Client: The target is the HI0074 family nucleotidyltransferase substrate-binding subunit.

Target sequence: MKDPKKYTKIELGFSKLSRALISLEDIVFKPVLEDRSNIDATIQRFEFTIELFWKLLRVILESKGVEVQYPKDVLREAFKGHLIDHEQEWLKMLLDRNITSHTYDEQLADKIYNNIRSYIPTLRSTFDKLNFLNHLPYV

Starting minibinder: MIEEALEILREFLKKYGSRKYMKDTIKFAERMAKGGGEDFYDVLLKHIVALMVTKDGYKAKEKSKRVSELLKKMSDEEKRELVERLL

Here is the predicted structure of the unmutated complex.
Amino acid sequence: MKDPKKYTKIELGFSKLSRALISLEDIVFKPVLEDRSNIDATIQRFEFTIELFWKLLRVILESKGVEVQYPKDVLREAFKGHLIDHEQEWLKMLLDRNITSHTYDEQLADKIYNNIRSYIPTLRSTFDKLNFLNHLPYV
Amino acid sequence: MIEEALEILREFLKKYGSRKYMKDTIKFAERMAKGGGEDFYDVLLKHIVALMVTKDGYKAKEKSKRVSELLKKMSDEEKRELVERLL
């Protein structure tokens, strides 16, 4: 990284995302509590994790000269550059994140919760790939 | 130098470089070059080298390092020739 300001943004993004992903992973497979509080916590942690993911991707793309503003466009440019995989799953994750802000329906919350559990391998593998790429010398 | 780089890059692309993969790669490199005010051929080659490391283990790391070294010695005209022969 050649621009200290952009390097600082990217490192901060990885640090925040790492903590958010660990926090989500820590709760997502725990048994559902009688008061259902772990479902709500999982959904909130997922929302935050998805926000941090696309914002980190946006900063990475900006550092490469690719300026995009909106989450869906950020994901699509990242796919074109092969920075991330599983395009359809990522688009589903973005949709689920957008839906959850108005979730008072237990059936909808249960559906989203189960979806989040299925996303965990993709979230982890995507983070690991981006982190690996970030530590490679660029030609 | 060009012949050695070409051989290594062709080996990688034979294994992973479907038409869609390369079409997307080229479009992304065009975006990077335009946004950064940089030479397209240089940007594309550097990006392909970075992608090589994500696809294979120990062999890809050594070959990507070798191509990176070769690219640092190439003029802009040599990089253009390399890309044109690669694609």
């Amino acid at each position: 990284m050649k621009d200290p300001k952009k390097y600082t943004k990217i490192e901060l993004g990885f640090s925040k995302l790492s903590r958010a992903l660990i926090s989500l992973e820590d709760i997502v497979f725990k048994p559902v509590l009688e008061d259902r509080s772990n479902i709500d916590a999982t959904i909130q942690r997922f929302e935050f994790t998805i926000e941090l993911f696309w914002k980190l991707l946006r900063v990475i793309l900006e550092s490469k000269g690719v300026e995009v503003q909106y989450p869906k466009d950020v994901l699509r440019e990242a796919f074109k550059g092969h920075l991330i995989d599983h395009e359809q799953e990522w688009l589903k994750m973005l949709l689920d994140r957008n839906i959850t802000s108005h979730t008072y329906d237990e059936q909808l919350a249960d559906k989203i919760y189960n979806n989040i559990r299925s996303y965990i391998p993709t979230l982890r593998s995507t983070f690991d790939k981006l982190n690996f790429l970030n530590h490679l010398p660029y030609v | 130098m060009i012949e050695e780089a070409l051989e290594i890059l062709r080996e990688f692309l034979k294994k992973y470089g479907s038409r869609k993969y390369m079409k997307d790669t080229i479009k992304f490199a065009e975006r990077m070059a335009k946004g950064g005010g940089e030479d397209f051929y240089d940007v594309l080659l550097k990006h392909i080298v970075a992608l090589m490391v994500t696809k294979d283990g120990y062999k890809a790391k050594e070959k990507s390092k070798r191509v990176s070294e070769l690219l640092k010695k190439m003029s802009d005209e040599e990089k253009r020739e390399l890309v044109e022969r690669l694609l």

Consultant: All structures and binding changes here are computed predictions, not measurements.

Client: In the binder, Gly35 in helix 2 grazes target Gly65, and loop residue Gly57 has no lasting target contact. Does Gly35Ser/Gly57Pro enhance predicted binding?

Consultant: No, it is greatly diminished, and no reliable bound arrangement emerges. Either glycine may allow a backbone shape that its replacement resists, but the trial cannot separate them. The starting design remains the template, the best design so far.

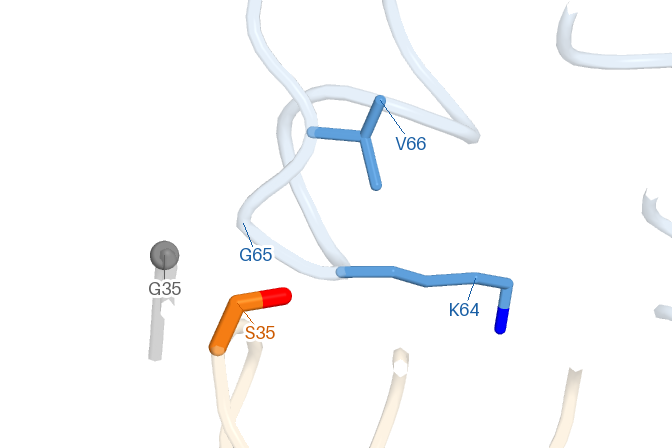
Gly35Ser near target Lys64, Gly65 and Val66, with the old side chain gray, the new one orange and target residues blue. In every panel, a dashed line is a polar contact in that particular model; the discussion ignores those that don't recur across predictions.

Client: Binder His47, in helix 3, hydrogen-bonds to the backbone of target Gly81. In what direction, if any, would His47Gln move binding?

Consultant: Upward, by prediction, so this becomes the template. Glutamine keeps the bond while the binder shifts. Its Asp42 gains packing and hydrogen bonds with target Tyr138, though it loses some contacts with target Val66, Lys80 and His82. A more flexible donor may let the binder settle better.

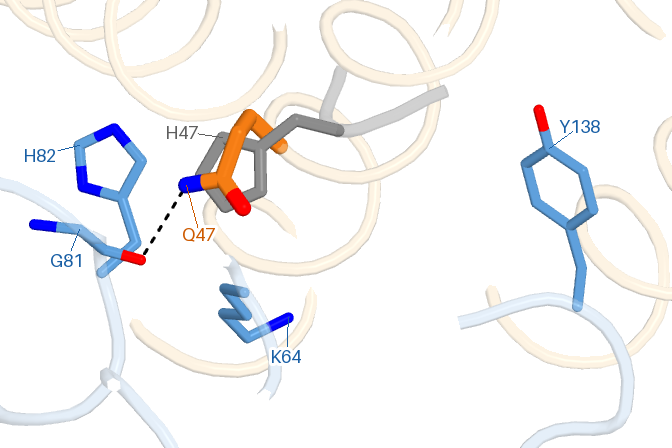
His47Gln with target Lys64, Gly81, His82 and Tyr138.

Client: Binder Ser68, in helix 4, rests against target Pro137. Give me a call on Ser68Leu: keep, cut, or indifferent?

Consultant: Cut; predicted binding worsens sharply. Leucine reaches target Leu136 and Tyr138, but the binder loses Asp42's backbone hydrogen bond to Tyr138 and packing against target Leu133 and Val139. The added bulk may wedge the surfaces apart.

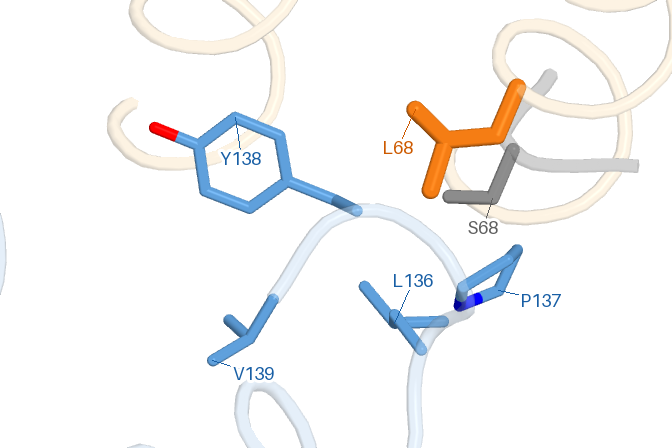
Ser68Leu beside target residues Leu136 to Val139.

Client: Binder Thr25, in helix 2, touches and hydrogen-bonds to target His82, while Lys46, in helix 3, lies against target Tyr138. Is binding enhanced by Thr25Asn/Lys46Gly?

Consultant: No, it is predicted to be much weaker, with no dependable placement of the binder. Asparagine may fit His82 poorly, and glycine removes a side chain and could loosen the helix. Either might be responsible.

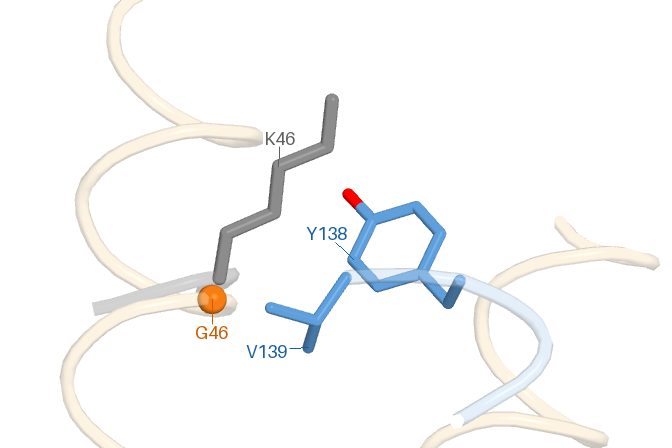
Lys46Gly overlaid on the template's pose, near target Tyr138 and Val139.

Client: Binder Gln47 hydrogen-bonds to the backbone of target Gly81. Which way, if any, would Gln47Asp move binding?

Consultant: Steeply downward in the prediction, which yields no convincing complex. Histidine and glutamine can both donate a hydrogen bond to a backbone carbonyl. Charged aspartate cannot, which probably explains the difference.

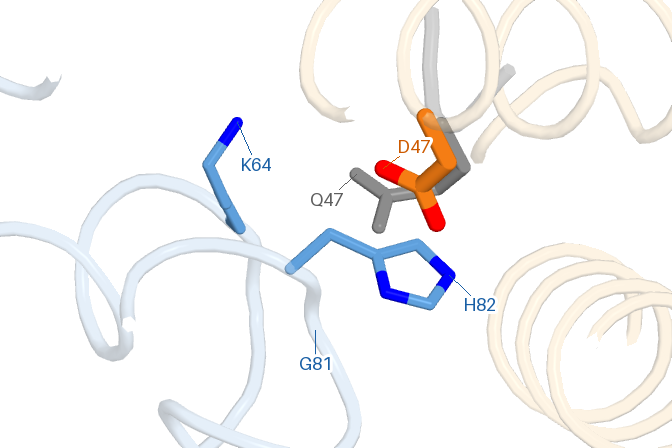
Gln47Asp overlaid on the template's pose, near target Lys64, Gly81 and His82.

Client: Gln47Asp/Ser68Gly changes both that Gly81 partner and the serine against target Pro137. Keep, cut, or indifferent?

Consultant: Cut; modelled binding is far worse, and the binder's position is again uncertain. Gln47Asp does that alone, so this trial says little about glycine at position 68.

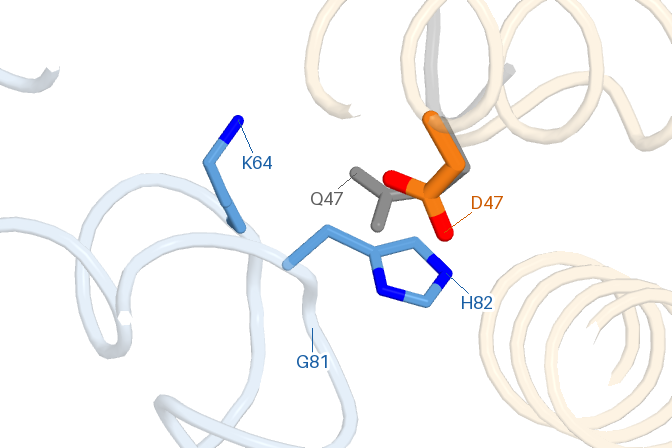
Gln47Asp from the double mutant, laid onto the template's pose beside target Lys64, Gly81 and His82.

Client: Binder Lys55, in a loop, packs and forms a salt bridge with target Asp85. Ser64, in binder helix 4, only brushes target Phe132 and Leu136. Does Lys55Asn/Ser64Ile enhance binding?

Consultant: Yes, predicted binding is enhanced, and both mutations enter the template. Asn55 has no stable target contact, while Ile64 packs against Phe132 and Leu136. Binder Lys46 gains packing and a hydrogen bond with target Val139, though other packing on target Leu136, Pro137 and Val139 is lost. Covering the hydrophobic patch plausibly outweighs losing the salt bridge, but neither mutation is tested alone.

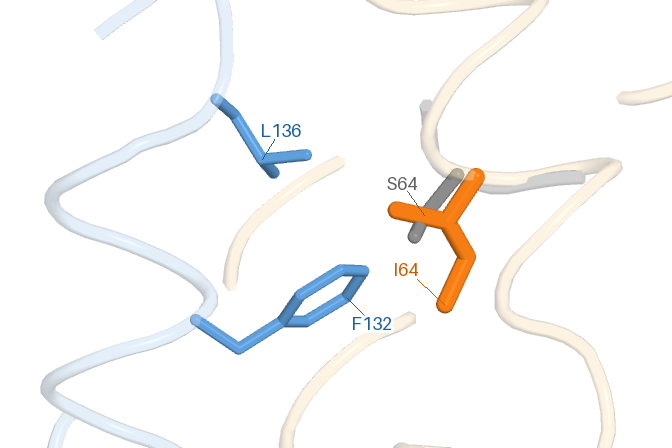
Ser64Ile with target Phe132 and Leu136.

Client: Binder Asp42, in helix 3, meets target Tyr138 through packing and both backbone and side-chain hydrogen bonds. Where would Asp42Val take binding?

Consultant: Upward, as computed, making this the template. Valine gives up the side-chain bond but retains the backbone bond and packing. A nonpolar group may suit the aromatic ring better than a carboxylate, which is costly to shield from water.

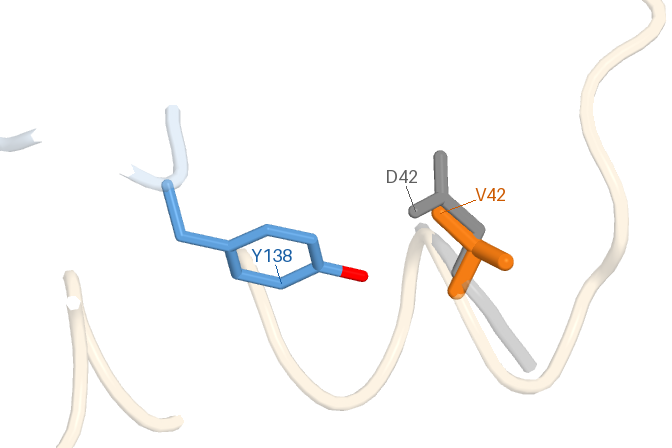
Asp42Val beside target Tyr138.

Client: Binder Leu71, in helix 4, also leans on target Tyr138. What is your call on Leu71Tyr?

Consultant: Cut; expected binding worsens. Tyrosine still contacts Tyr138, and binder Ser68 regains target Pro137, but binder Arg31 comes close to the similarly charged target Lys80. The larger ring may nudge the binder into a less favorable fit.

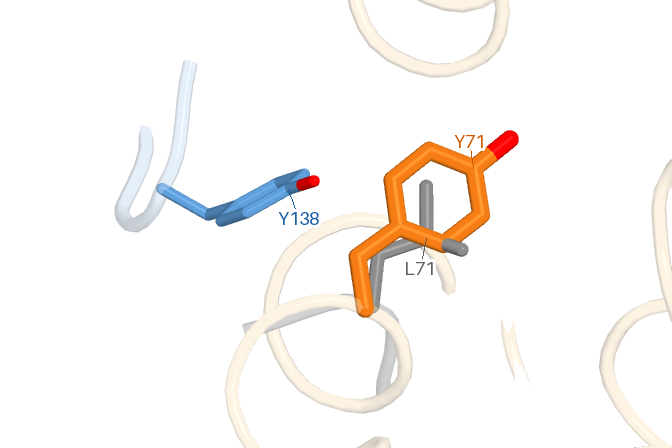
Leu71Tyr beside target Tyr138.

Client: Binder Lys46 lies along target Tyr138 and Val139 and hydrogen-bonds to the latter's backbone. Is binding enhanced by Lys46Ala?

Consultant: No, it is diminished in the prediction. Alanine keeps only the Val139 packing. Again, binder Ser68 meets target Pro137 and binder Arg31 nears target Lys80. Lysine's length and charged tip probably both help hold the end of the target chain.

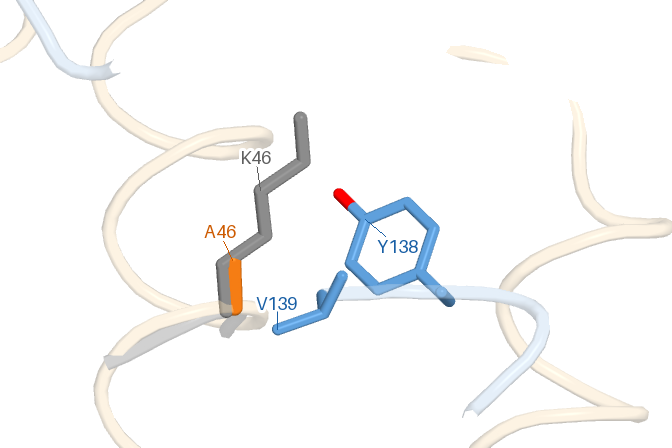
Lys46Ala with target Tyr138 and Val139.

Client: Binder Thr54, in helix 3, nestles against target His82 and Leu83 and hydrogen-bonds to the His82 backbone. In what direction would Thr54Trp move binding?

Consultant: Far downward, by prediction, leaving no trustworthy pose. Tryptophan lacks the hydroxyl and is probably too large for this spot against the target loop.

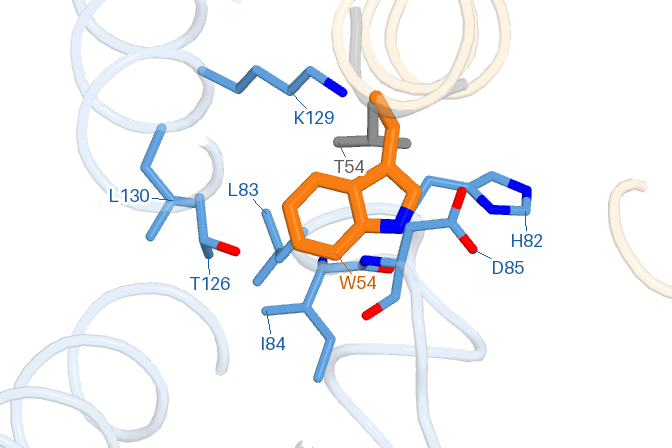
Thr54Trp overlaid on the template's pose, among target residues including His82, Leu83, Asp85 and Lys129.

Client: Back to binder Gln47 and its bond to target Gly81. Is Gln47Phe a keep, a cut, or indifferent?

Consultant: Cut; computed binding falls heavily, and the complex is poorly defined. Phenylalanine, like aspartate, has no side-chain donor, supporting the idea that this position needs one.

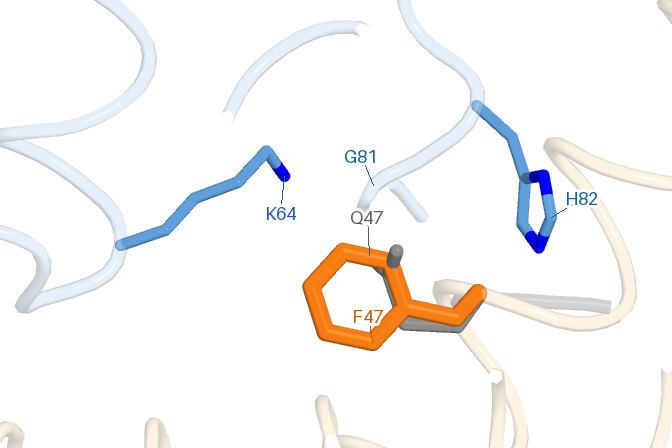
Gln47Phe with target Lys64, Gly81 and His82.

Client: Binder Thr25 still packs and hydrogen-bonds with target His82. Does Thr25His enhance binding?

Consultant: No, predicted binding is greatly reduced, with no clear docking position. Histidine can form hydrogen bonds, but its ring probably cannot reproduce the close fit of threonine's small side chain.

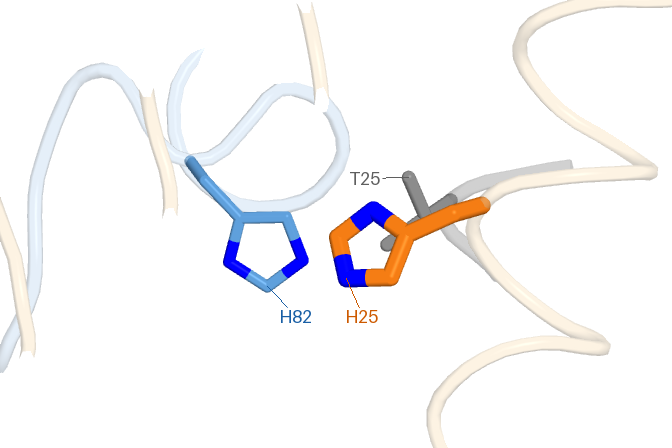
Thr25His beside target His82.

Client: Binder loop residue Asp56 forms a salt bridge with target Lys129, and binder Ile64 covers target Phe132 and Leu136. Which way would Asp56Tyr/Ile64Phe move binding?

Consultant: Sharply downward, as modelled. Tyr56 finds no steady partner, and Phe64 touches only Phe132. Binder Val53 also loses target Lys129, although binder Tyr58 picks up target Asp128. The lost charge pair, a poorer fit on the hydrophobic patch, or both could account for it.

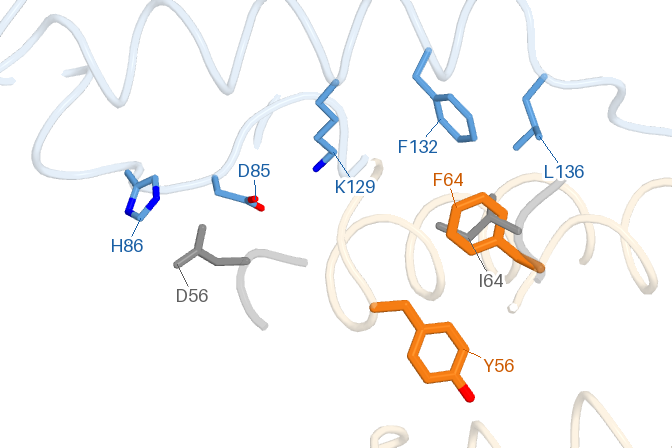
Asp56Tyr/Ile64Phe with target Asp85, His86, Lys129, Phe132 and Leu136.

Client: Binder Phe28, in helix 2, sits against target Val66, Lys80 and Gly81. Your call on Phe28Trp?

Consultant: Cut; predicted binding worsens. Tryptophan retains those partners and adds target Lys64, while binder Met32 and Tyr58 gain contacts too. The contacts do not explain the decline.

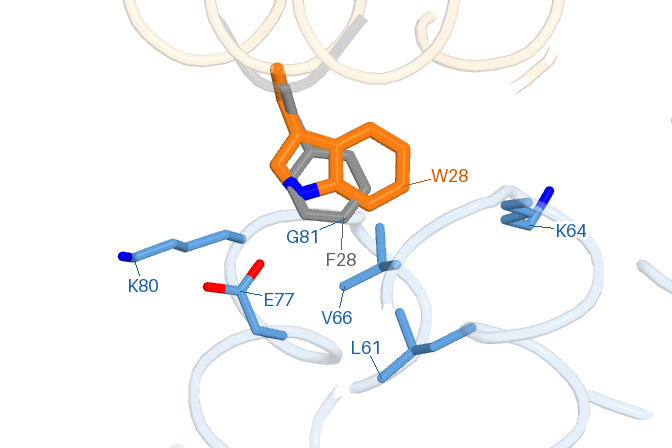
Phe28Trp among target Leu61, Lys64, Val66, Glu77, Lys80 and Gly81.

Client: Returning to binder Leu71, against target Tyr138, is binding enhanced by Leu71Glu?

Consultant: No, it is expected to be far weaker. Glutamate still touches Tyr138, but despite gains elsewhere, binder Val42 loses its packing on that ring and binder Lys46 lets go of target Val139. A negative charge probably disturbs this largely nonpolar cluster.

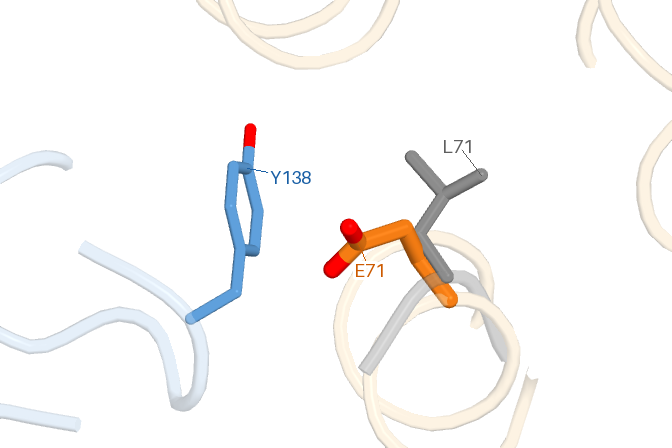
Leu71Glu beside target Tyr138.

Client: Thr25Gly/Leu71Val alters the binder's threonine bonded to target His82 and its leucine against target Tyr138. In what direction, if any, would binding move?

Consultant: Far downward in the prediction, with no reliable bound structure. Glycine removes the hydroxyl and may destabilize helix 2, while valine has less reach than leucine. Their shares of the loss cannot be separated.

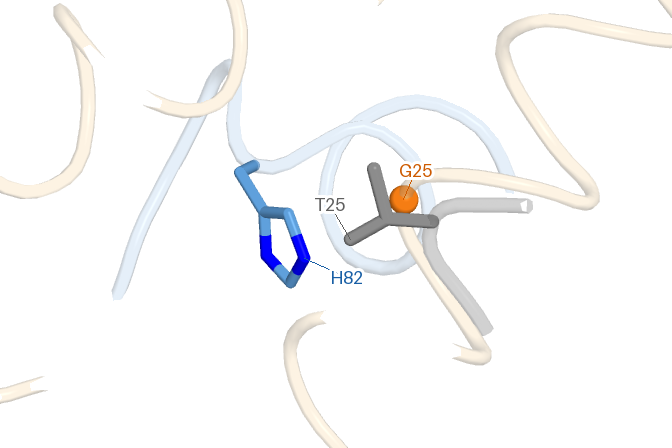
Thr25Gly beside target His82.

Client: Which design ranks best overall?

Consultant: The one carrying Asp42Val/His47Gln/Lys55Asn/Ser64Ile. It is predicted to bind far better than the start, with a confidently modelled interface.

Its sequence: MIEEALEILREFLKKYGSRKYMKDTIKFAERMAKGGGEDFYVVLLKQIVALMVTNDGYKAKEKIKRVSELLKKMSDEEKRELVERLL

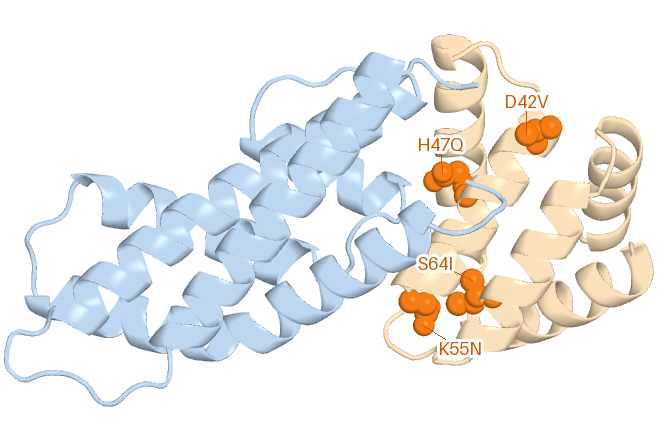
The whole final complex, with the target pale blue, the binder pale orange and side chains that differ from the start as orange spheres.

Client: What does this target want from a binder?

Consultant: At the target's Gly81 to Leu83 loop, the predictions favor closely fitted hydrogen bonding: a neutral donor at binder position 47, with glutamine the best tried, and small hydroxyl-bearing threonines at 25 and 54. Nearby, position 28 does better with phenylalanine than tryptophan.

Along the target's Phe132 to Val139 stretch, they favor medium-sized aliphatic side chains. Binder Val42 and Leu71 meet Tyr138, and Ile64 covers Phe132 and Leu136, though its support comes from paired mutations. Binder Lys46 supplies the reach to Val139, and position 68 does better as serine than leucine. The best design also retains salt bridges from binder Arg31 and Asp56 to target Glu77 and Lys129, respectively, neither tested in isolation.

The predictions argue against acidic residues at 47 or 71, shortening Lys46, and larger rings at 25, 28, 47, 54 or 71. Extra contacts from a bigger side chain do not by themselves mean better predicted binding.